User: The target is a bacterial stress protein from Haemophilus.

Target sequence: MALVLTKGETLDLTKTDNSLTKLRVGLGWDTADTGAAFDLDAHAFLLNADGKTRSDKDVVYFGKKSAENGAARTLGDDRTGEGEGDDETILIDLTALPAEIQKVAIAVDIYEGKQRNQNFSKVQNEFVRLVNDVTGEEIARFEPQDEGNGSHTAIIFGEVYRNENGWSFKAIGETLEGNLSTLIAKFGA

Starting minibinder: QGRKFIYILEGETKKGKTKKLVIEFIEGDEKENRKRFKKFLEKILKEFKGLTKKIKSFIRQILEPIDNPEFKARLWLNVLMDALQNSGKFKVHQ

Predicted structure:
Amino acid sequence: MALVLTKGETLDLTKTDNSLTKLRVGLGWDTADTGAAFDLDAHAFLLNADGKTRSDKDVVYFGKKSAENGAARTLGDDRTGEGEGDDETILIDLTALPAEIQKVAIAVDIYEGKQRNQNFSKVQNEFVRLVNDVTGEEIARFEPQDEGNGSHTAIIFGEVYRNENGWSFKAIGETLEGNLSTLIAKFGA
Amino acid sequence: QGRKFIYILEGETKKGKTKKLVIEFIEGDEKENRKRFKKFLEKILKEFKGLTKKIKSFIRQILEPIDNPEFKARLWLNVLMDALQNSGKFKVHQ
Repeated sequence: MALVLTKGETLDLTKTDNSLTKLRVGLGWDTADTGAAFDLDAHAFLLNADGKTRSDKDVVYFGKKSAENGAARTLGDDRTGEGEGDDETILIDLTALPAEIQKVAIAVDIYEGKQRNQNFSKVQNEFVRLVNDVTGEEIARFEPQDEGNGSHTAIIFGEVYRNENGWSFKAIGETLEGNLSTLIAKFGA
Repeated sequence: QGRKFIYILEGETKKGKTKKLVIEFIEGDEKENRKRFKKFLEKILKEFKGLTKKIKSFIRQILEPIDNPEFKARLWLNVLMDALQNSGKFKVHQ
């Protein structure tokens, strides 16, 4: 049974599913209004208590698909077993993240979106879903409504963060102008 | 101040030769470091094969702000070198 989150809402994932150890973050979208396909890339940022990466070792993206010895990783083109229409998948072993890592931010940019005149006002049905990767049960889903102003080419979907009893998710859904390099700079220490 | 940091990128060129491109950063010489890094990035795009479209796009993303005085050339060099090495097509030496 999946909960549908709204922007700004938080959910205690551990209380919702007390068996949760491995989180699968599924991301999907449609681009139905153009002849050219959009190519969206998902990224994860491992953040300390100040909301910053310690260094580039904490960025999960095409150029470094795994961080913390595999505790956070992107599947990229290696997607298997996905039956829910996810376009990108990020896997997080919540039990393997060191205590210093307090948050994992989930973001997406549109490959060369500025150059191709592709932006989030032209993206439809975008979602992030949170799945217990051991049981296969979808815990929650968030469908952002922020389309930006026609120049926004990146989005921060949300963050998975530590709380007193485990982990929570905050639904953010904020679009911004920029790309992967913008996101790396934004979260960089 | 004035400490030198040398990076060597080794890869196969579009002409089929193995080549080493060298870049030297000098601590405190940030304006020249940005100019050297810009030329280094342009050479990578021009001469090497084995660059995926995502790596090429990433290099272009780095190039866009490179003339700004606040650009952190050494940070982005480190990030890019790691991505190139992880691609399996390049060797990085320090």

All structures and binding outcomes here are computational predictions, and none has been measured.

What is Q61H likely to do to binding?

Model: Likely diminish it greatly. The binder's Gln61, in helix 2, rests against the target's Asn179 and hydrogen bonds to the backbone of Ser181. With histidine, no reliable complex is predicted. A shorter, stiffer ring probably cannot reach the spot that the flexible amide occupies.

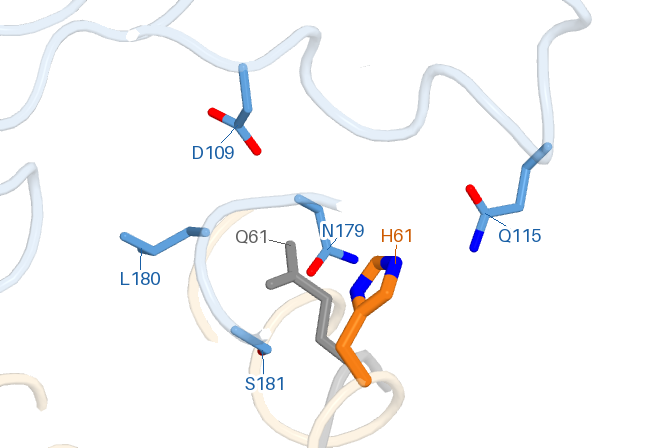
Q61H near the target's Asn179, Leu180 and Ser181, with the old side chain gray, the new one orange and target residues blue. Only one of the repeated predictions is pictured each time, with dashes for its possible hydrogen bonds; the text goes by what most predictions agree on, which may be fewer bonds.

User: Following A83S, how does the binder compare with the baseline?

Model: It is predicted to bind far worse. The binder's Ala83, in helix 3, lies against the target's Gly63, and the serine variant has no convincing placement. Glycine lets a helix approach closely, which may leave little room for a hydroxyl or the water it prefers.

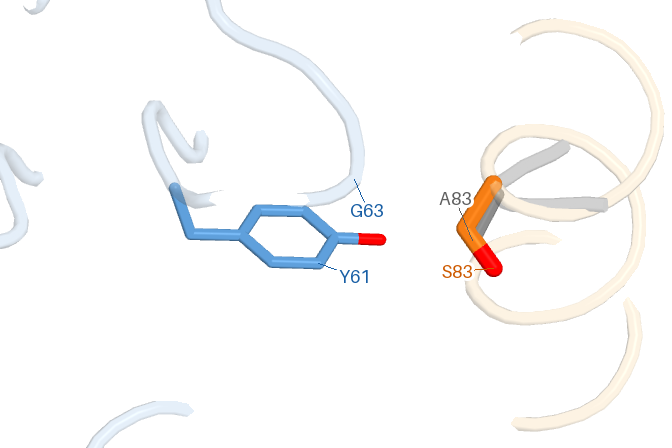
A83S beside the target's Tyr61 and Gly63.

User: Is S57R good or bad news for binding?

Model: Bad news: predicted binding falls sharply. The binder's Ser57, in helix 2, nestles against the target's Tyr111 and Glu112. Arginine could in principle pair with that glutamate, but the modelled complex becomes unreliable, suggesting that the site cannot accommodate so long a side chain.

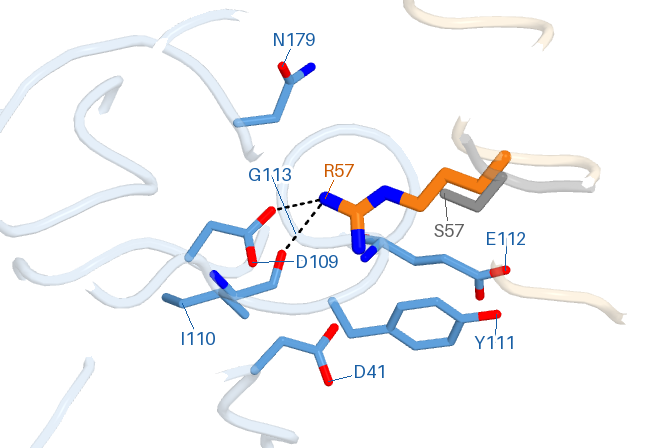
S57R near the target's Asp109, Tyr111 and Glu112.

User: Should I prioritize F71L when choosing which binders to make?

Model: Yes, predicted binding rises, and this candidate becomes the baseline. Binder position 71 is in a loop and makes no lasting target contact with either side chain.

The differences appear elsewhere. The binder's Leu75 now meets the target's Asp56 and Ile184, and its Trp76 hydrogen bonds to the target's Ser181 backbone. Meanwhile, its Lys53 loses a backbone hydrogen bond with the target's Tyr111, and its Phe58 leaves the target's Tyr61. The smaller loop residue may let helix 3 settle differently.

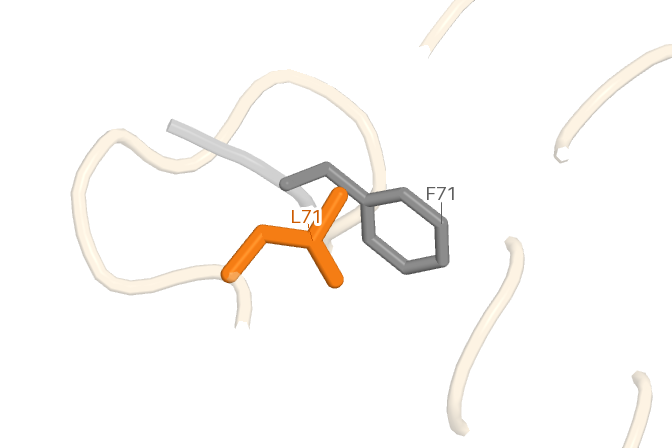
F71L, with no target residue near enough to be drawn.

User: Assuming the L75M variant were built, would it beat the baseline?

Model: Probably not; it is predicted to fall short. The binder's Leu75, in helix 3, sits against the target's Asp56 and Ile184, whereas methionine only grazes Ile184. The binder's Trp76 also loses its hydrogen bond to the target's Ser181 and its contact with Ala185, and the binder's Asn78 parts from Asp56. Branched leucine seems to seat this stretch better than a flexible, unbranched chain.

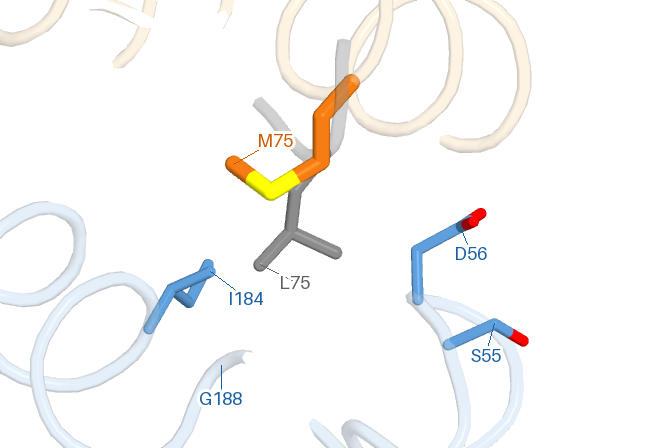
L75M near the target's Ser55, Asp56 and Ile184.

User: What effect would you expect from F58S?

Model: A large drop in predicted binding. The binder's Phe58, in helix 2, covers the target's Leu180, Ser181 and Ile184, a mostly hydrophobic patch. Serine yields no trustworthy complex, probably because it is too small and polar to bury that surface.

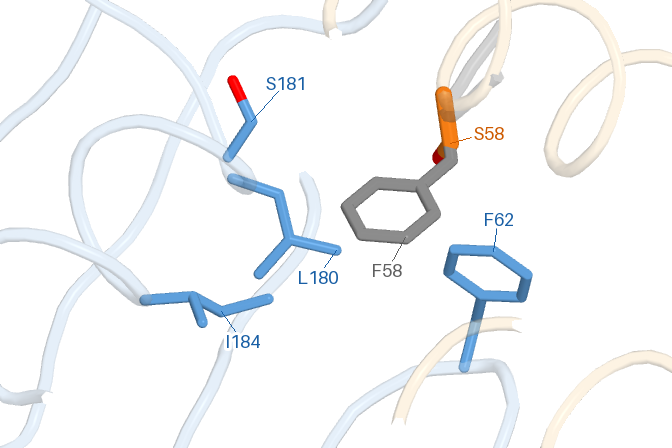
F58S laid onto the earlier design's pose, near the target's Phe62, Leu180, Ser181 and Ile184.

User: How does S57G compare with the baseline?

Model: It is predicted to bind much more weakly, with no dependable binding arrangement. Glycine removes the side chain that touches the target's Tyr111 and Glu112, and it also tends to destabilize helices. Taken with the arginine result, this suggests that binder position 57 needs a small side chain to fill a limited space.

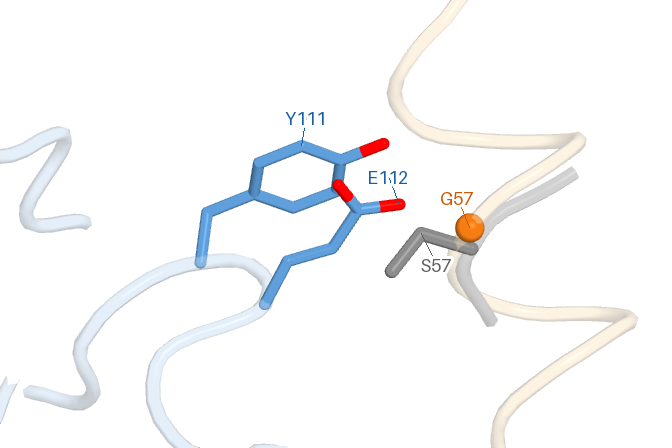
S57G beside the target's Tyr111 and Glu112.

User: What news does A83S bring on the baseline that carries F71L?

Model: Bad news again: predicted binding drops steeply. Here the binder's Ala83 touches the target's Tyr61 as well as Gly63, and serine once more leaves the docking uncertain. The same result on both backgrounds supports a preference for a plain methyl group.

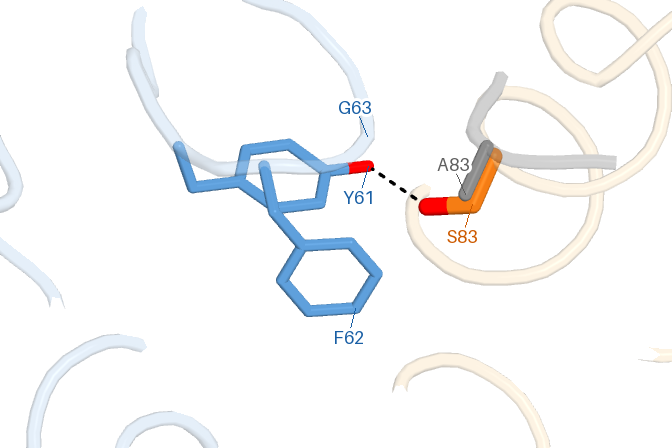
A83S near the target's Tyr61, Phe62 and Gly63.

User: Does F58G deserve priority?

Model: No, it is predicted to bind far worse. Glycine strips away the binder's ring over the target's Leu180, Ser181 and Ile184, and no credible complex emerges. Helix 2 may become floppier too, but the feature shared with F58S is the loss of hydrophobic bulk.

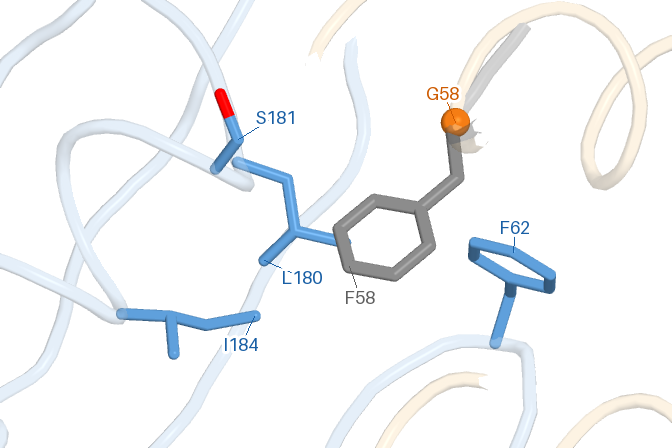
F58G laid onto the earlier design's pose, near the target's Phe62, Leu180, Ser181 and Ile184.

User: Would an N86R variant outperform the baseline?

Model: Probably not; it is predicted to fall far short. The binder's Asn86, in helix 3, hydrogen bonds to the backbone of the target's Gly63. Arginine gives up that bond and lies against the target's Lys64, bringing two positive charges together. The binder's Asp82 also loses its salt bridge to Lys64, and its Ile55 comes off the target's Phe62. The missing bond and the repulsion probably both contribute.

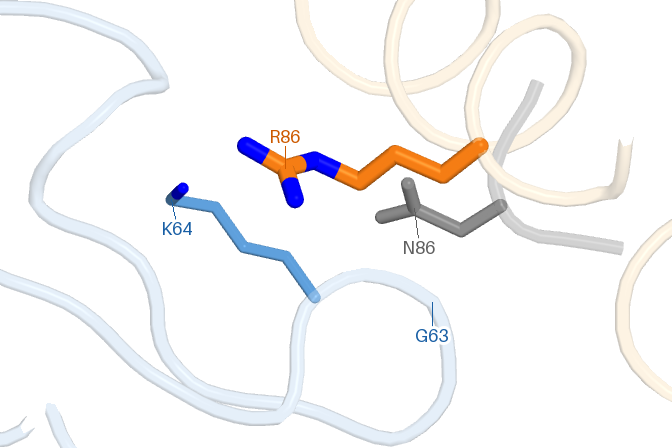
N86R beside the target's Gly63 and Lys64.

User: What is E64N likely to do?

Model: Likely weaken binding. The binder's Glu64, in helix 2, forms a salt bridge with the target's Lys114, while the shorter, neutral asparagine holds no stable contact.

New links do appear, from the binder's Lys54, Asp67 and Asn68 to the target's Asp77, Asn179 and Ser181, respectively. But the binder's Leu75, Trp76 and Asp82 lose their contact with the target's Asp56, hydrogen bond to Ser181 and salt bridge to Lys64, respectively. The gains apparently do not make up for the losses.

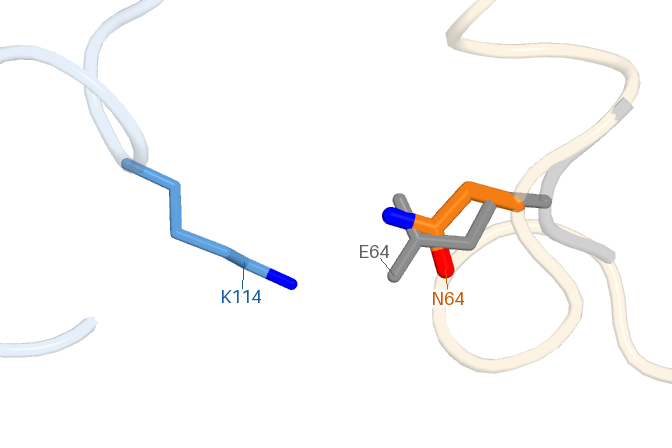
E64N near the target's Lys114.

User: With N86F, where does the binder stand against the baseline?

Model: Far below it in predicted binding, with no well-defined complex. A phenylalanine side chain cannot make the hydrogen bond to the target's Gly63 backbone. Since this neutral replacement fares badly as arginine does, charge alone is unlikely to explain the sensitivity of binder position 86. A compact hydrogen-bonding group seems to matter.

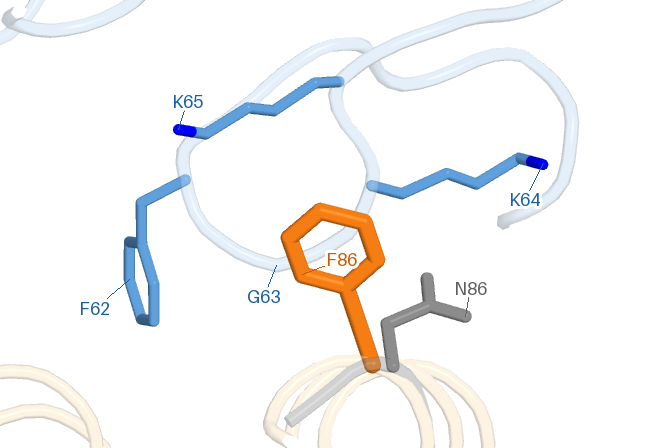
N86F near the target's Phe62, Gly63 and Lys64.

User: Is V79R welcome or unwelcome news?

Model: Unwelcome: predicted binding suffers badly. The binder's Val79, in helix 3, fits among the target's Asp56, Tyr61 and Ile184, with a backbone hydrogen bond to Tyr61. Arginine produces no reliable docking despite the nearby aspartate, probably because it is too large for this snug site.

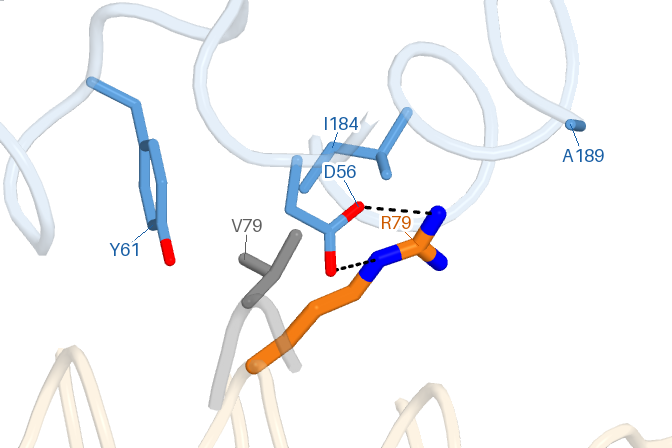
V79R among the target's Asp56, Tyr61 and Ile184.

User: Should V79I go high on my list?

Model: No, predicted binding falls a long way. Isoleucine keeps all of valine's contacts, but the binder's Leu75 separates from the target's Ile184, and its Trp76 loses the hydrogen bond to the target's Ser181 backbone. One extra carbon may be enough to nudge helix 3 away, so a change can preserve its own contacts while costing its neighbors theirs.

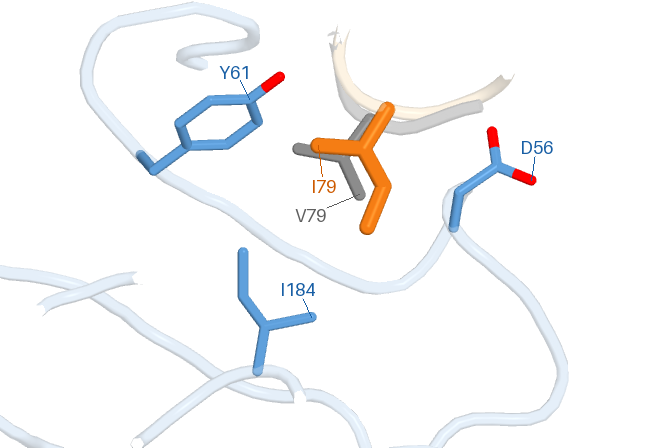
V79I among the target's Asp56, Tyr61 and Ile184.

User: If built, would A83V beat the baseline?

Model: Probably not; it is expected to trail by a wide margin. Valine puts a branched side chain where the binder's alanine meets the target's Tyr61 and Gly63, and the complex is no longer predicted with confidence. Both serine and valine are larger than alanine and less favorable in helices, so crowding or a less stable helix could explain both results.

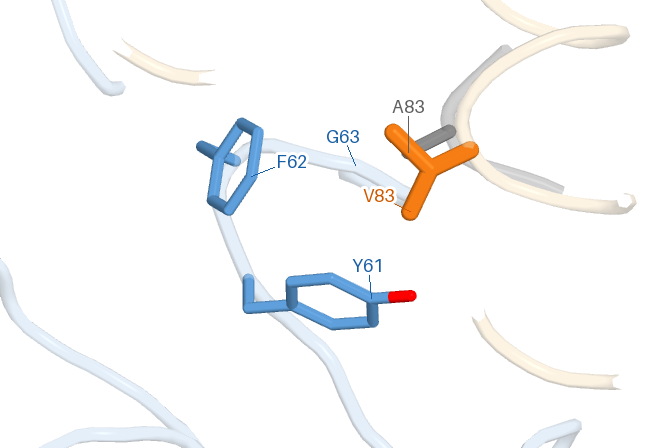
A83V near the target's Tyr61, Phe62 and Gly63.

User: What would I8T likely do to binding?

Model: Likely enhance it, and this candidate becomes the baseline, with F71L retained. Binder position 8 lies in the first strand, where neither isoleucine nor threonine keeps a contact with the target. Both are branched residues that suit strands, threonine being more polar. The contacts do not explain the gain.

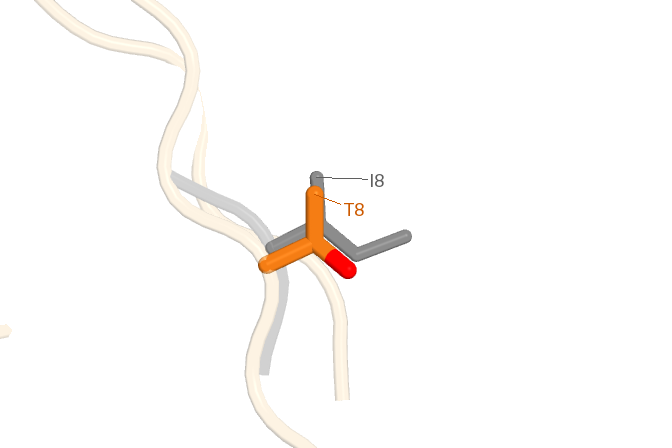
I8T, with no target residue near enough to be drawn.

User: How does V79I compare now that the baseline includes I8T?

Model: It is again predicted to bind far worse. The binder's Val79 still meets the target's Asp56, Tyr61 and Ile184, and this time isoleucine gives no dependable complex at all. That strengthens the inference that the site has little room beyond valine.

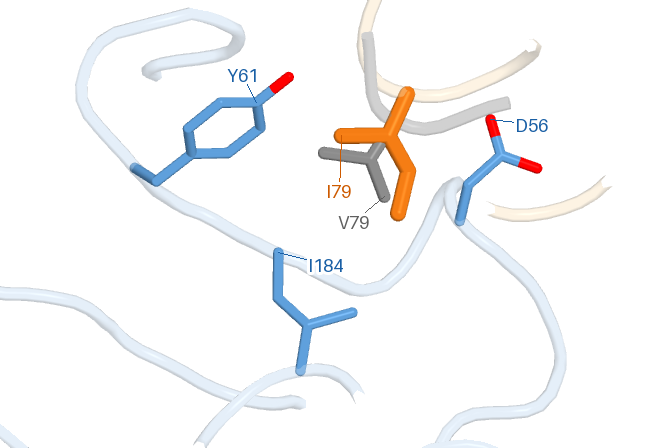
V79I beside the target's Asp56, Tyr61 and Ile184.

User: Is W76H good or bad news?

Model: Good news: predicted binding rises greatly, and the change is kept. The binder's Trp76, in helix 3, lies against the target's Ser181, Ile184 and Ala185 and hydrogen bonds to the Ser181 backbone. Histidine preserves all of this and adds a hydrogen bond to the Ser181 side chain.

The binder's Lys72 shifts its packing from the target's Ala185 to Gly188, its Leu75 reaches the target's Ser55, and its Ala83 gains a backbone hydrogen bond with the target's Tyr61. The smaller, more polar ring seems to suit the serine and may let the helix sit closer.

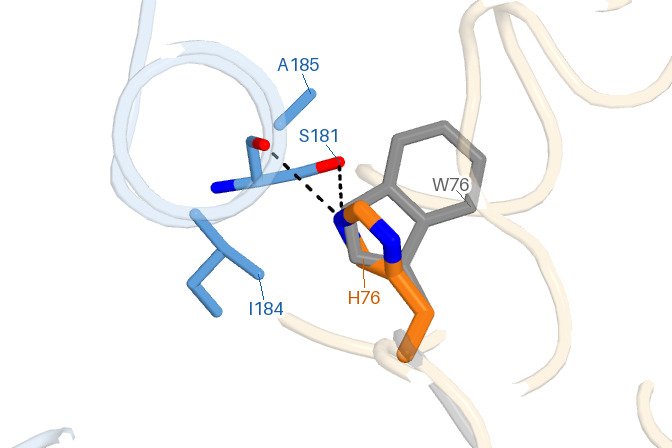
W76H near the target's Ser181, Ile184 and Ala185.

User: Which design comes out best overall?

Model: The one carrying I8T+F71L+W76H. It is predicted to bind far better than the starting design, and its interface is modelled with confidence.

Final sequence: QGRKFIYTLEGETKKGKTKKLVIEFIEGDEKENRKRFKKFLEKILKEFKGLTKKIKSFIRQILEPIDNPELKARLHLNVLMDALQNSGKFKVHQ

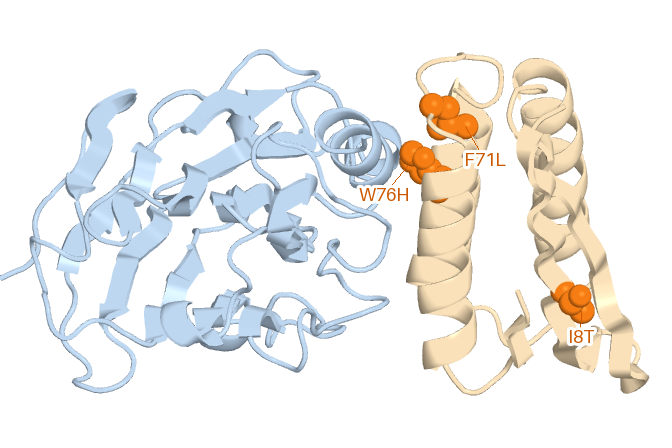
The whole final complex, with the target pale blue, the binder pale orange and the side chains that differ from the start as orange spheres.

User: What does this target want from a binder?

Model: The predictions favor two closely fitted helices. On binder helix 2, they favor a large hydrophobic ring, Phe58, over the target's Leu180 and Ile184, a small Ser57 against Tyr111 and Glu112, and Gln61 reaching the backbone at Leu180 and Ser181. An acidic Glu64 complements the target's Lys114. The binder's Lys53 and Lys54 pair with the target's Asp39 and Asp41, although no candidate tests those positions.

On binder helix 3, they favor branched Leu75 and compact Val79 beside the target's Asp56 and Ile184, and His76 as a small ring that hydrogen bonds to Ser181. Along the target's loop from Tyr61 to Lys64, they favor tiny Ala83 and a short hydrogen bond donor, Asn86. Away from the interface, the binder's Leu71 and Thr8 are also favored, for less certain reasons.

The predictions argue against adding bulk at binder positions 57, 79, 83 and 86, stripping the side chain from 57 or the ring from 58, disrupting the hydrogen bonds at 61 and 86, and placing a positive charge beside the target's Lys64.